The target is an N-acetyltransferase from Gammaproteobacteria.

Target sequence: MDIDKYRVGLAERKHIRVLPDIERAAAARFPDEVLTPEIRTSTVPVEQLEAAHAEGRLWTAVTATGEPVGFAIAMREADTAFLQEIDVHPAHQKRGLGRQLIAHVIDWAHAQQLAWLTLTTFEYVPWNAPFYSRLGFRKLTECELSRELRERLEEERERGLRQRVAMRLEIGLEPPGDATHATCSRARAS

Starting nanobody, numbered sequentially along its chain: QVKLQESGGGLVQPGESLTLSCAVSVRIDDDDVLGWYRQAPGKQREMVASIFSDGDAYYLDSVKGRFTVSRDNTKNTVKLQMNSLKPEDTAIYYCNAWIYEDGKYYQYWGQGTQVTVSS

Predicted structure:
């Protein structure tokens, strides 16, 4: 890990407008059967990035010379955290930056006293669900999906994205309470 | 054209072992990701294992501790060691490769090899 070459932390306002370029560059690595050209150019709107920055939920990875090369944006959905987007520029991948960005999201979620961090991702793209599984995320079954996650997955399917899953990471301990995220029973049909 | 050729499938009894091997027709390098999927009759295809250049691997929860994926870039092969086989492991097993070329990944599949664990 080339930690001496990068700094990961809260985003600086001056970097916000270049983050869509990072997102587009990261998307360029996907095969056309995974991301169509039309979907590949879609990015998080700048006003959403600006709002996230103002609320302290936008992080960047920056080179020693000050150039942003990765980012993550998160949001709170009811009593869970949701990782909305994370990208690292292809030229700077495989250096642990994604892991460091997620660590900041986890710290933020913990400071919000949230027990869960969720995301949606491609199940079989190597740098997607398999990567998150190595970080401790677990795929959610259909009955474990919140209404919000279910709606996101359906919207993704309607846009032509295939083989998407929701995943969840347990961040911290909370006292036992209502079973809003209870484990699905074994009574599923085969 | 990249070609993947599986071998090592067959019929076994529960508790026995099999090793699947996959020959890749092109040079495997550090950017490539290799793995194994399976598809049982009437079910969707699922990733069984995936292995990255640094040796880190992903495993389907139901096979963790029983299956081991490995790669040998010098021999252009990927292997799946399957121990403690169960009837539930019966499926066609497919070699899979994500080959990085000119800034983009391309996905390739083998023809599949049948693994049958008698009940």
């Amino acid at each position: 890990m080339d930690i001496d070459k990068y700094r990961v932390g809260l985003a600086e306002r001056k970097h916000i407008r270049v983050l869509p370029d990072i997102e587009r560059a990261a998307a360029a690595r996907f095969p056309d059967e995974v991301l169509t050209p039309e979907i590949r150019t879609s990015t998080v709107p700048v006003e959403q990035l600006e709002a996230a920055h103002a609320e302290g939920r936008l992080w960047t990875a920056v080179t020693a010379t000050g150039e942003p090369v990765g980012f993550a944006i998160a949001m709170r959905e009811a009593d869970t955290a949701f990782l909305q987007e994370i990208d690292v520029h292809p030229a700077h991948q495989k250096r642990g930056l994604g892991r460091q960005l997620i660590a900041h999201v986890i710290d933020w979620a913990h400071a919000q006293q949230l027990a869960w961090l969720t995301l949606t991702t491609f199940e079989y793209v190597p740098w997607n669900a398999p990567f998150y599984s190595r970080l401790g995320f677990r795929k959610l079954t259909e009955c474990e999906l919140s209404r919000e996650l279910r709606e996101r997955l359906e919207e993704e399917r309607e846009r032509g994205l295939r083989q998407r899953v929701a995943m969840r990471l347990e961040i911290g301990l909370e006292p036992p309470g209502d079973a809003t995220h209870a484990t699905c029973s074994r009574a599923r049909a085969s | 054209q990249v070609k993947l050729q599986e071998s090592g499938g067959g019929l076994v009894q529960p508790g026995e072992s099999l090793t699947l091997s996959c020959a890749v027709s092109v040079r495997i390098d550090d950017d490539d990701v290799l793995g194994w999927y399976r598809q049982a009759p009437g079910k969707q295809r699922e990733m069984v294992a995936s292995i990255f250049s640094d040796g880190d691997a992903y495993y389907l929860d139901s096979v963790k501790g029983r299956f081991t994926v490995s790669r040998d870039n010098t021999k252009n092969t990927v292997k799946l060691q399957m121990n403690s086989l169960k009837p539930e492991d019966t499926a066609i097993y497919y070699c899979n490769a994500w080959i990085y070329e000119d800034g983009k990944y391309y996905q390739y599949w083998g023809q599949g090899t049948q693994v049958t664990v008698s009940s």

Every structure and outcome here is computed, and none is a laboratory measurement.

## Mutant 1

What does p.Tyr105Leu do in the binder's CDR3?

Prediction: Computed binding goes down sharply. Tyr105 hydrogen-bonds to the target's Arg29, including backbone to backbone, and rests against Arg29, Pro31 and Trp127. With leucine, no reliable pose emerges, suggesting that this patch favors a flat ring. The starting design remains the template, the best so far.

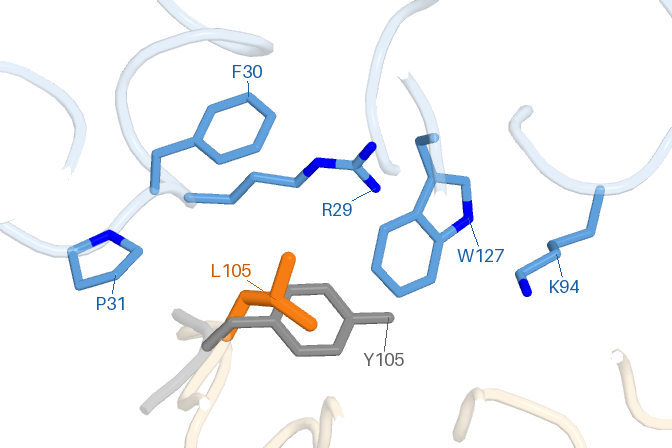
p.Tyr105Leu near target Arg29, Pro31 and Trp127, with the old side chain gray, the new orange and target residues blue. Here and below, any dashes link polar atoms that lie close in one sampled model; the description keeps to bonds found in a majority of the models.

## Mutant 2

How does the CDR3 pair p.Tyr105Val/p.Gln107Arg fare?

Prediction: Again computed binding goes down steeply, and the binder cannot be placed confidently. Gln107 only grazes the target's Glu33, so losing the Tyr105 ring is the likelier cause, though the pair cannot establish that.

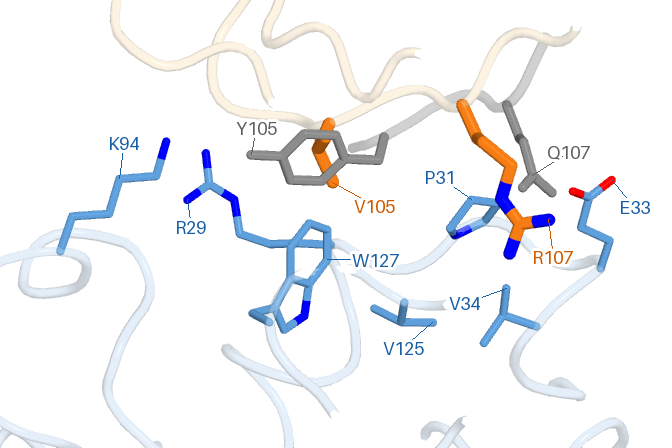
p.Tyr105Val/p.Gln107Arg near target Arg29, Pro31, Glu33 and Trp127.

## Mutant 3

And p.Asp56Tyr/p.Tyr105Trp, spanning CDR2 and CDR3?

Prediction: Computed binding holds level, so the template stays. Trp105 keeps the packing and the backbone bond, losing only the other hydrogen bond to target Arg29. Tyr56 trades a salt bridge with target Arg134 for a hydrogen bond to its backbone, while the binder's Asp54 takes over the charge pairing.

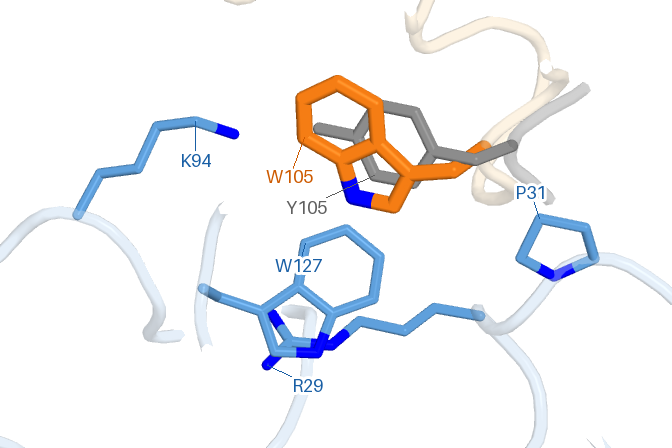
p.Tyr105Trp near target Arg29, Pro31 and Trp127.

## Mutant 4

What comes of p.Asp30Trp/p.Phe52Leu, in CDR1 and CDR2?

Prediction: There is no real change in computed binding, and neither mutation is kept. Trp30 lies against target Lys94, replacing a backbone hydrogen bond. Phe52 covers target Pro126 and Arg134, whereas leucine only brushes Arg134. Either these contacts matter little or the changes cancel.

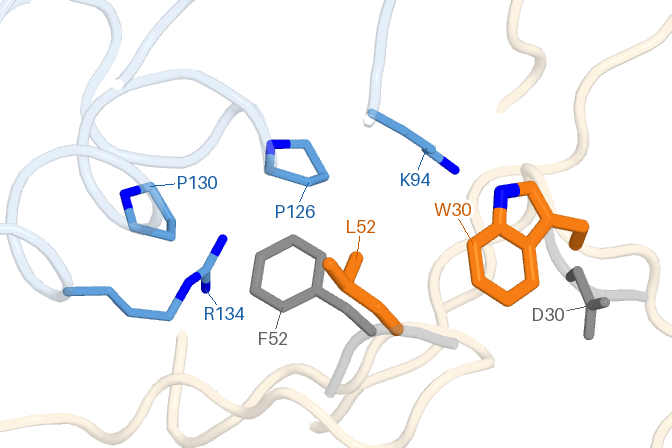
p.Asp30Trp/p.Phe52Leu near target Lys94, Pro126 and Arg134.

## Mutant 5

What about p.Phe52Leu/p.Gly103Asp?

Prediction: Computed binding stays much the same, as does the template. In CDR3, Asp103 skims the target's Ala28 and Arg29 just as glycine does. Leu52 again gives up packing without evident cost, so the Phe52 ring appears dispensable.

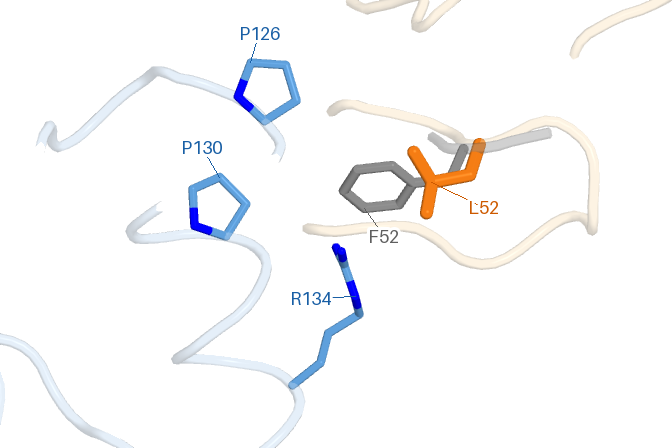
p.Phe52Leu near target Pro126, Pro130 and Arg134.

## Mutant 6

How do the neighboring mutations p.Lys104Pro/p.Tyr105Phe play out?

Prediction: Computed binding goes down. Lys104 lies on target Pro31 and pairs with Asp32, despite the like charge of Arg40 nearby; proline does neither. Phe105 keeps the backbone bond and packs against target Arg29 and Trp127, but loses Pro31 and the other hydrogen bond. Either mutation could be responsible, and both are dropped.

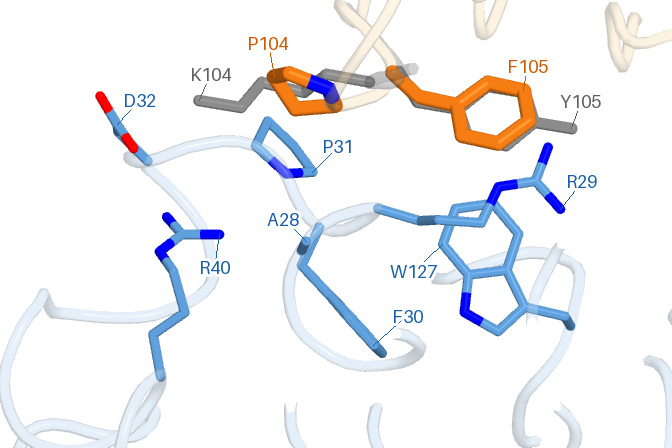
p.Lys104Pro/p.Tyr105Phe near target Arg29, Pro31, Asp32, Arg40 and Trp127.

## Mutant 7

Where does p.Asp31Glu/p.Phe52Glu, in CDR1 and CDR2, take the design?

Prediction: Computed binding goes up, and this mutant becomes the template. Glu52 replaces ring packing with a salt bridge to Arg134, on a target helix. Glu31 loses the salt bridge that Asp31 makes with target Lys94. An acid facing Arg134 plausibly explains the gain, but neither mutation is tested alone.

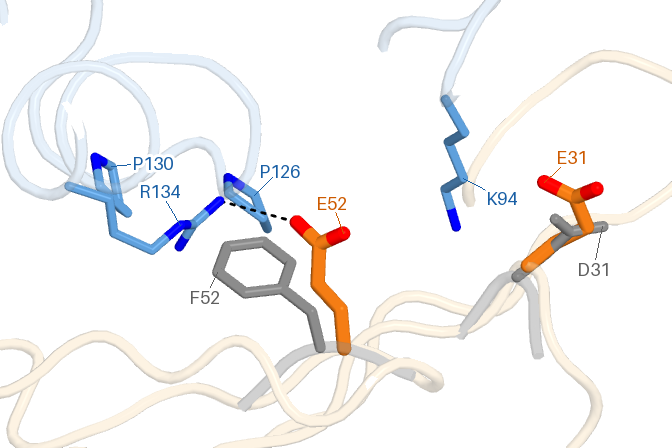
p.Asp31Glu/p.Phe52Glu near target Lys94, Pro126 and Arg134.

## Mutant 8

What follows from p.Asp30Asn/p.Tyr58Ala on this template?

Prediction: Down goes computed binding, and the pair is discarded. In CDR2, Tyr58 lies across the target's helical Pro130 and Ser133 and hydrogen-bonds to Lys139; alanine reaches only Pro130. Asn30 also loses the backbone hydrogen bond to target Lys94. Mutant 4 tolerates losing that bond, which points tentatively to Tyr58.

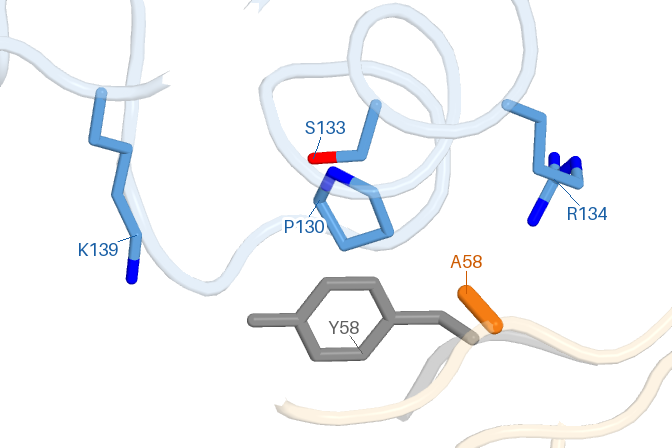
p.Tyr58Ala near target Pro130, Ser133 and Lys139.

## Mutant 9

What is the effect of p.Val33Ser in CDR1?

Prediction: Computed binding goes down a long way, leaving no trustworthy pose. Val33 sits against Pro126 in a target loop. Serine is smaller and polar, and probably makes a poor partner for that nonpolar ring.

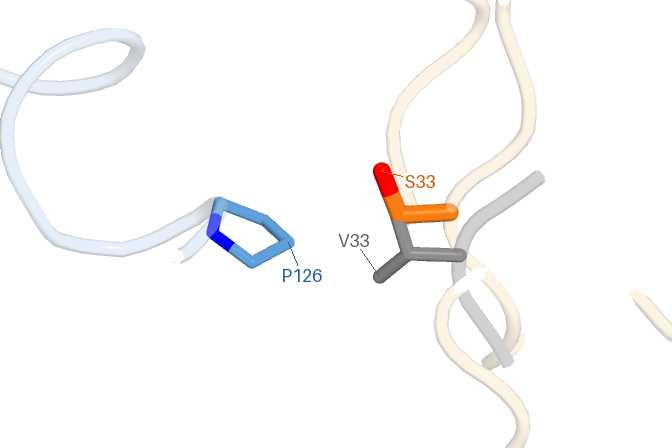
p.Val33Ser near target Pro126.

## Mutant 10

And p.Ser50Ala in CDR2?

Prediction: Computed binding is essentially unchanged, and the template stands. Ser50 hardly reaches target Pro130, and alanine makes no lasting contact, so the hydroxyl seems to contribute little.

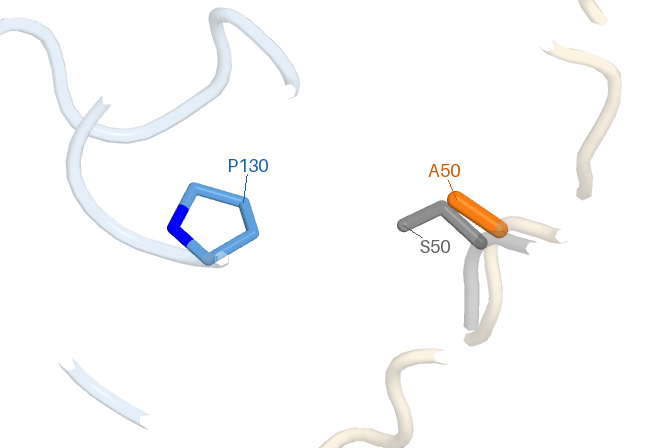
p.Ser50Ala near target Pro130.

## Mutant 11

What does p.Tyr105Val do by itself?

Prediction: Computed binding goes down, so tyrosine stays. Valine keeps the backbone bond to target Arg29 and touches Pro31 and Trp127, but no longer packs against Arg29, which the binder's Tyr100 now contacts. Elsewhere, Tyr58 loses its hydrogen bond to target Lys139. The backbone bond apparently cannot make up for the ring.

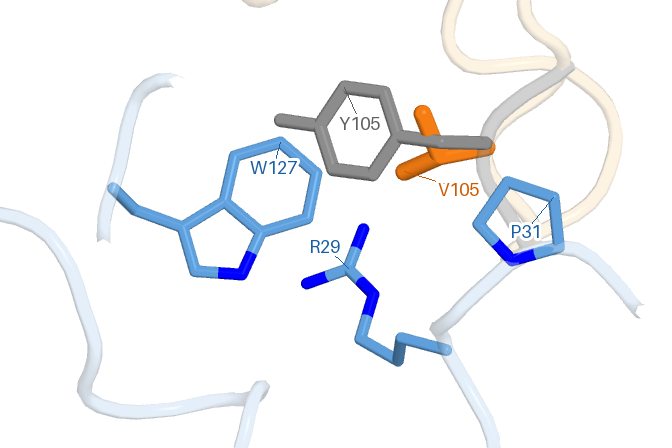
p.Tyr105Val near target Arg29, Pro31 and Trp127.

## Mutant 12

How does p.Lys104Trp fare in CDR3?

Prediction: The model finds no dependable pose, and computed binding goes down heavily. Tryptophan removes the salt bridge to target Asp32 and adds bulk. Since the proline mutant also loses that bridge and suffers, the pairing probably outweighs any repulsion from target Arg40.

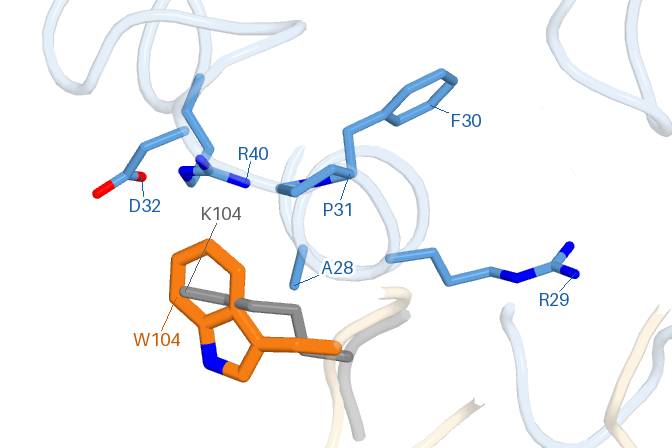
p.Lys104Trp near target Pro31, Asp32 and Arg40.

## Mutant 13

What happens with p.Tyr105Leu on the current template?

Prediction: As before, computed binding goes down sharply, with no credible pose. Here Tyr105 hydrogen-bonds to target Arg29 only through the backbone, so ring packing on Arg29, Pro31 and Trp127 is the likely loss. The contacts do not explain why leucine does worse than valine.

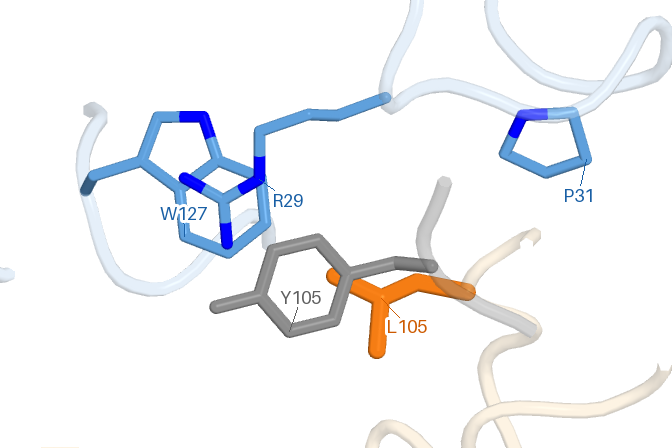
p.Tyr105Leu near target Arg29, Pro31 and Trp127.

## Mutant 14

What does p.Val33Phe bring to CDR1?

Prediction: Computed binding goes up, making this the new template. Phenylalanine keeps valine's contact with target Pro126 and extends to Lys94 and Trp127, while the binder's Asp56 regains a salt bridge with Arg134. The order of serine, valine and phenylalanine suggests that this spot rewards nonpolar surface.

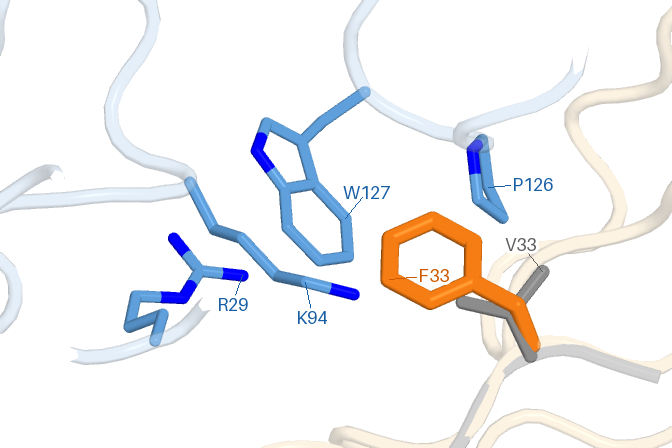
p.Val33Phe near target Lys94, Pro126 and Trp127.

## Mutant 15

What results from p.Asp56Ser/p.Gln107Glu, in CDR2 and CDR3?

Prediction: Computed binding goes up, and both mutations are kept. Ser56 still lies against target Arg134 but forfeits the salt bridge, and neither residue at 107 holds a contact. These contacts do not explain the gain. With Glu52 already pairing with Arg134, a second acid may be redundant.

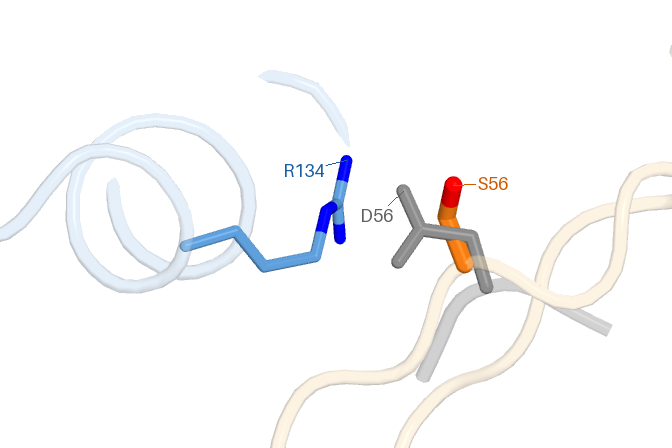
p.Asp56Ser near target Arg134.

## What this target wants

The best design is mutant 15, carrying p.Asp31Glu/p.Val33Phe/p.Phe52Glu/p.Asp56Ser/p.Gln107Glu. Its interface is modelled confidently, and its computed binding is far above that of the start.

Final sequence: QVKLQESGGGLVQPGESLTLSCAVSVRIDDEDFLGWYRQAPGKQREMVASIESDGSAYYLDSVKGRFTVSRDNTKNTVKLQMNSLKPEDTAIYYCNAWIYEDGKYYEYWGQGTQVTVSS

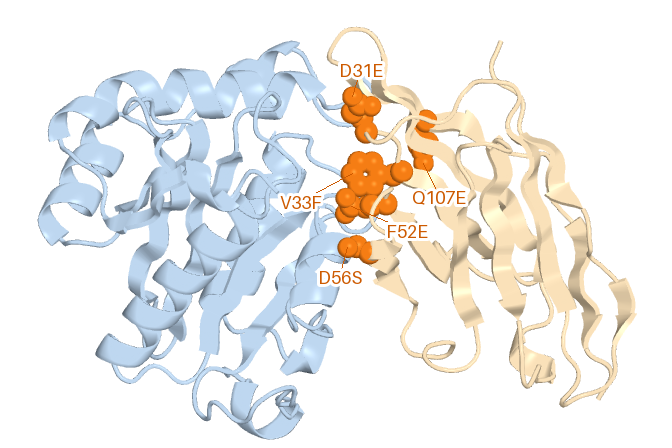
The final complex, with the target pale blue, the binder pale orange and side chains that differ from the start as orange spheres.

The predictions favor aromatic cover for the target's loops around Pro31, Pro126 and Trp127. The binder supplies Phe33, Trp98 and a ring at 105, where tyrosine serves and tryptophan seems tolerated. Its Tyr58 covers target Pro130 and Ser133, framework residues Tyr37 and Met47 meet target Tyr124, and Tyr100 meets target Arg29. Of these, binder positions 37, 47, 98 and 100 are never mutated, so their preferences are unknown.

The predictions also favor well-placed charges: binder Lys104 facing target Asp32, and binder Glu52, which in the final model pairs with both target Lys94 and Arg134. Binder positions 50, 56 and 103 look more forgiving. The changes to avoid, by these predictions, are leucine or valine at 105, serine at 33, tryptophan at 104, and probably proline at 104 or alanine at 58.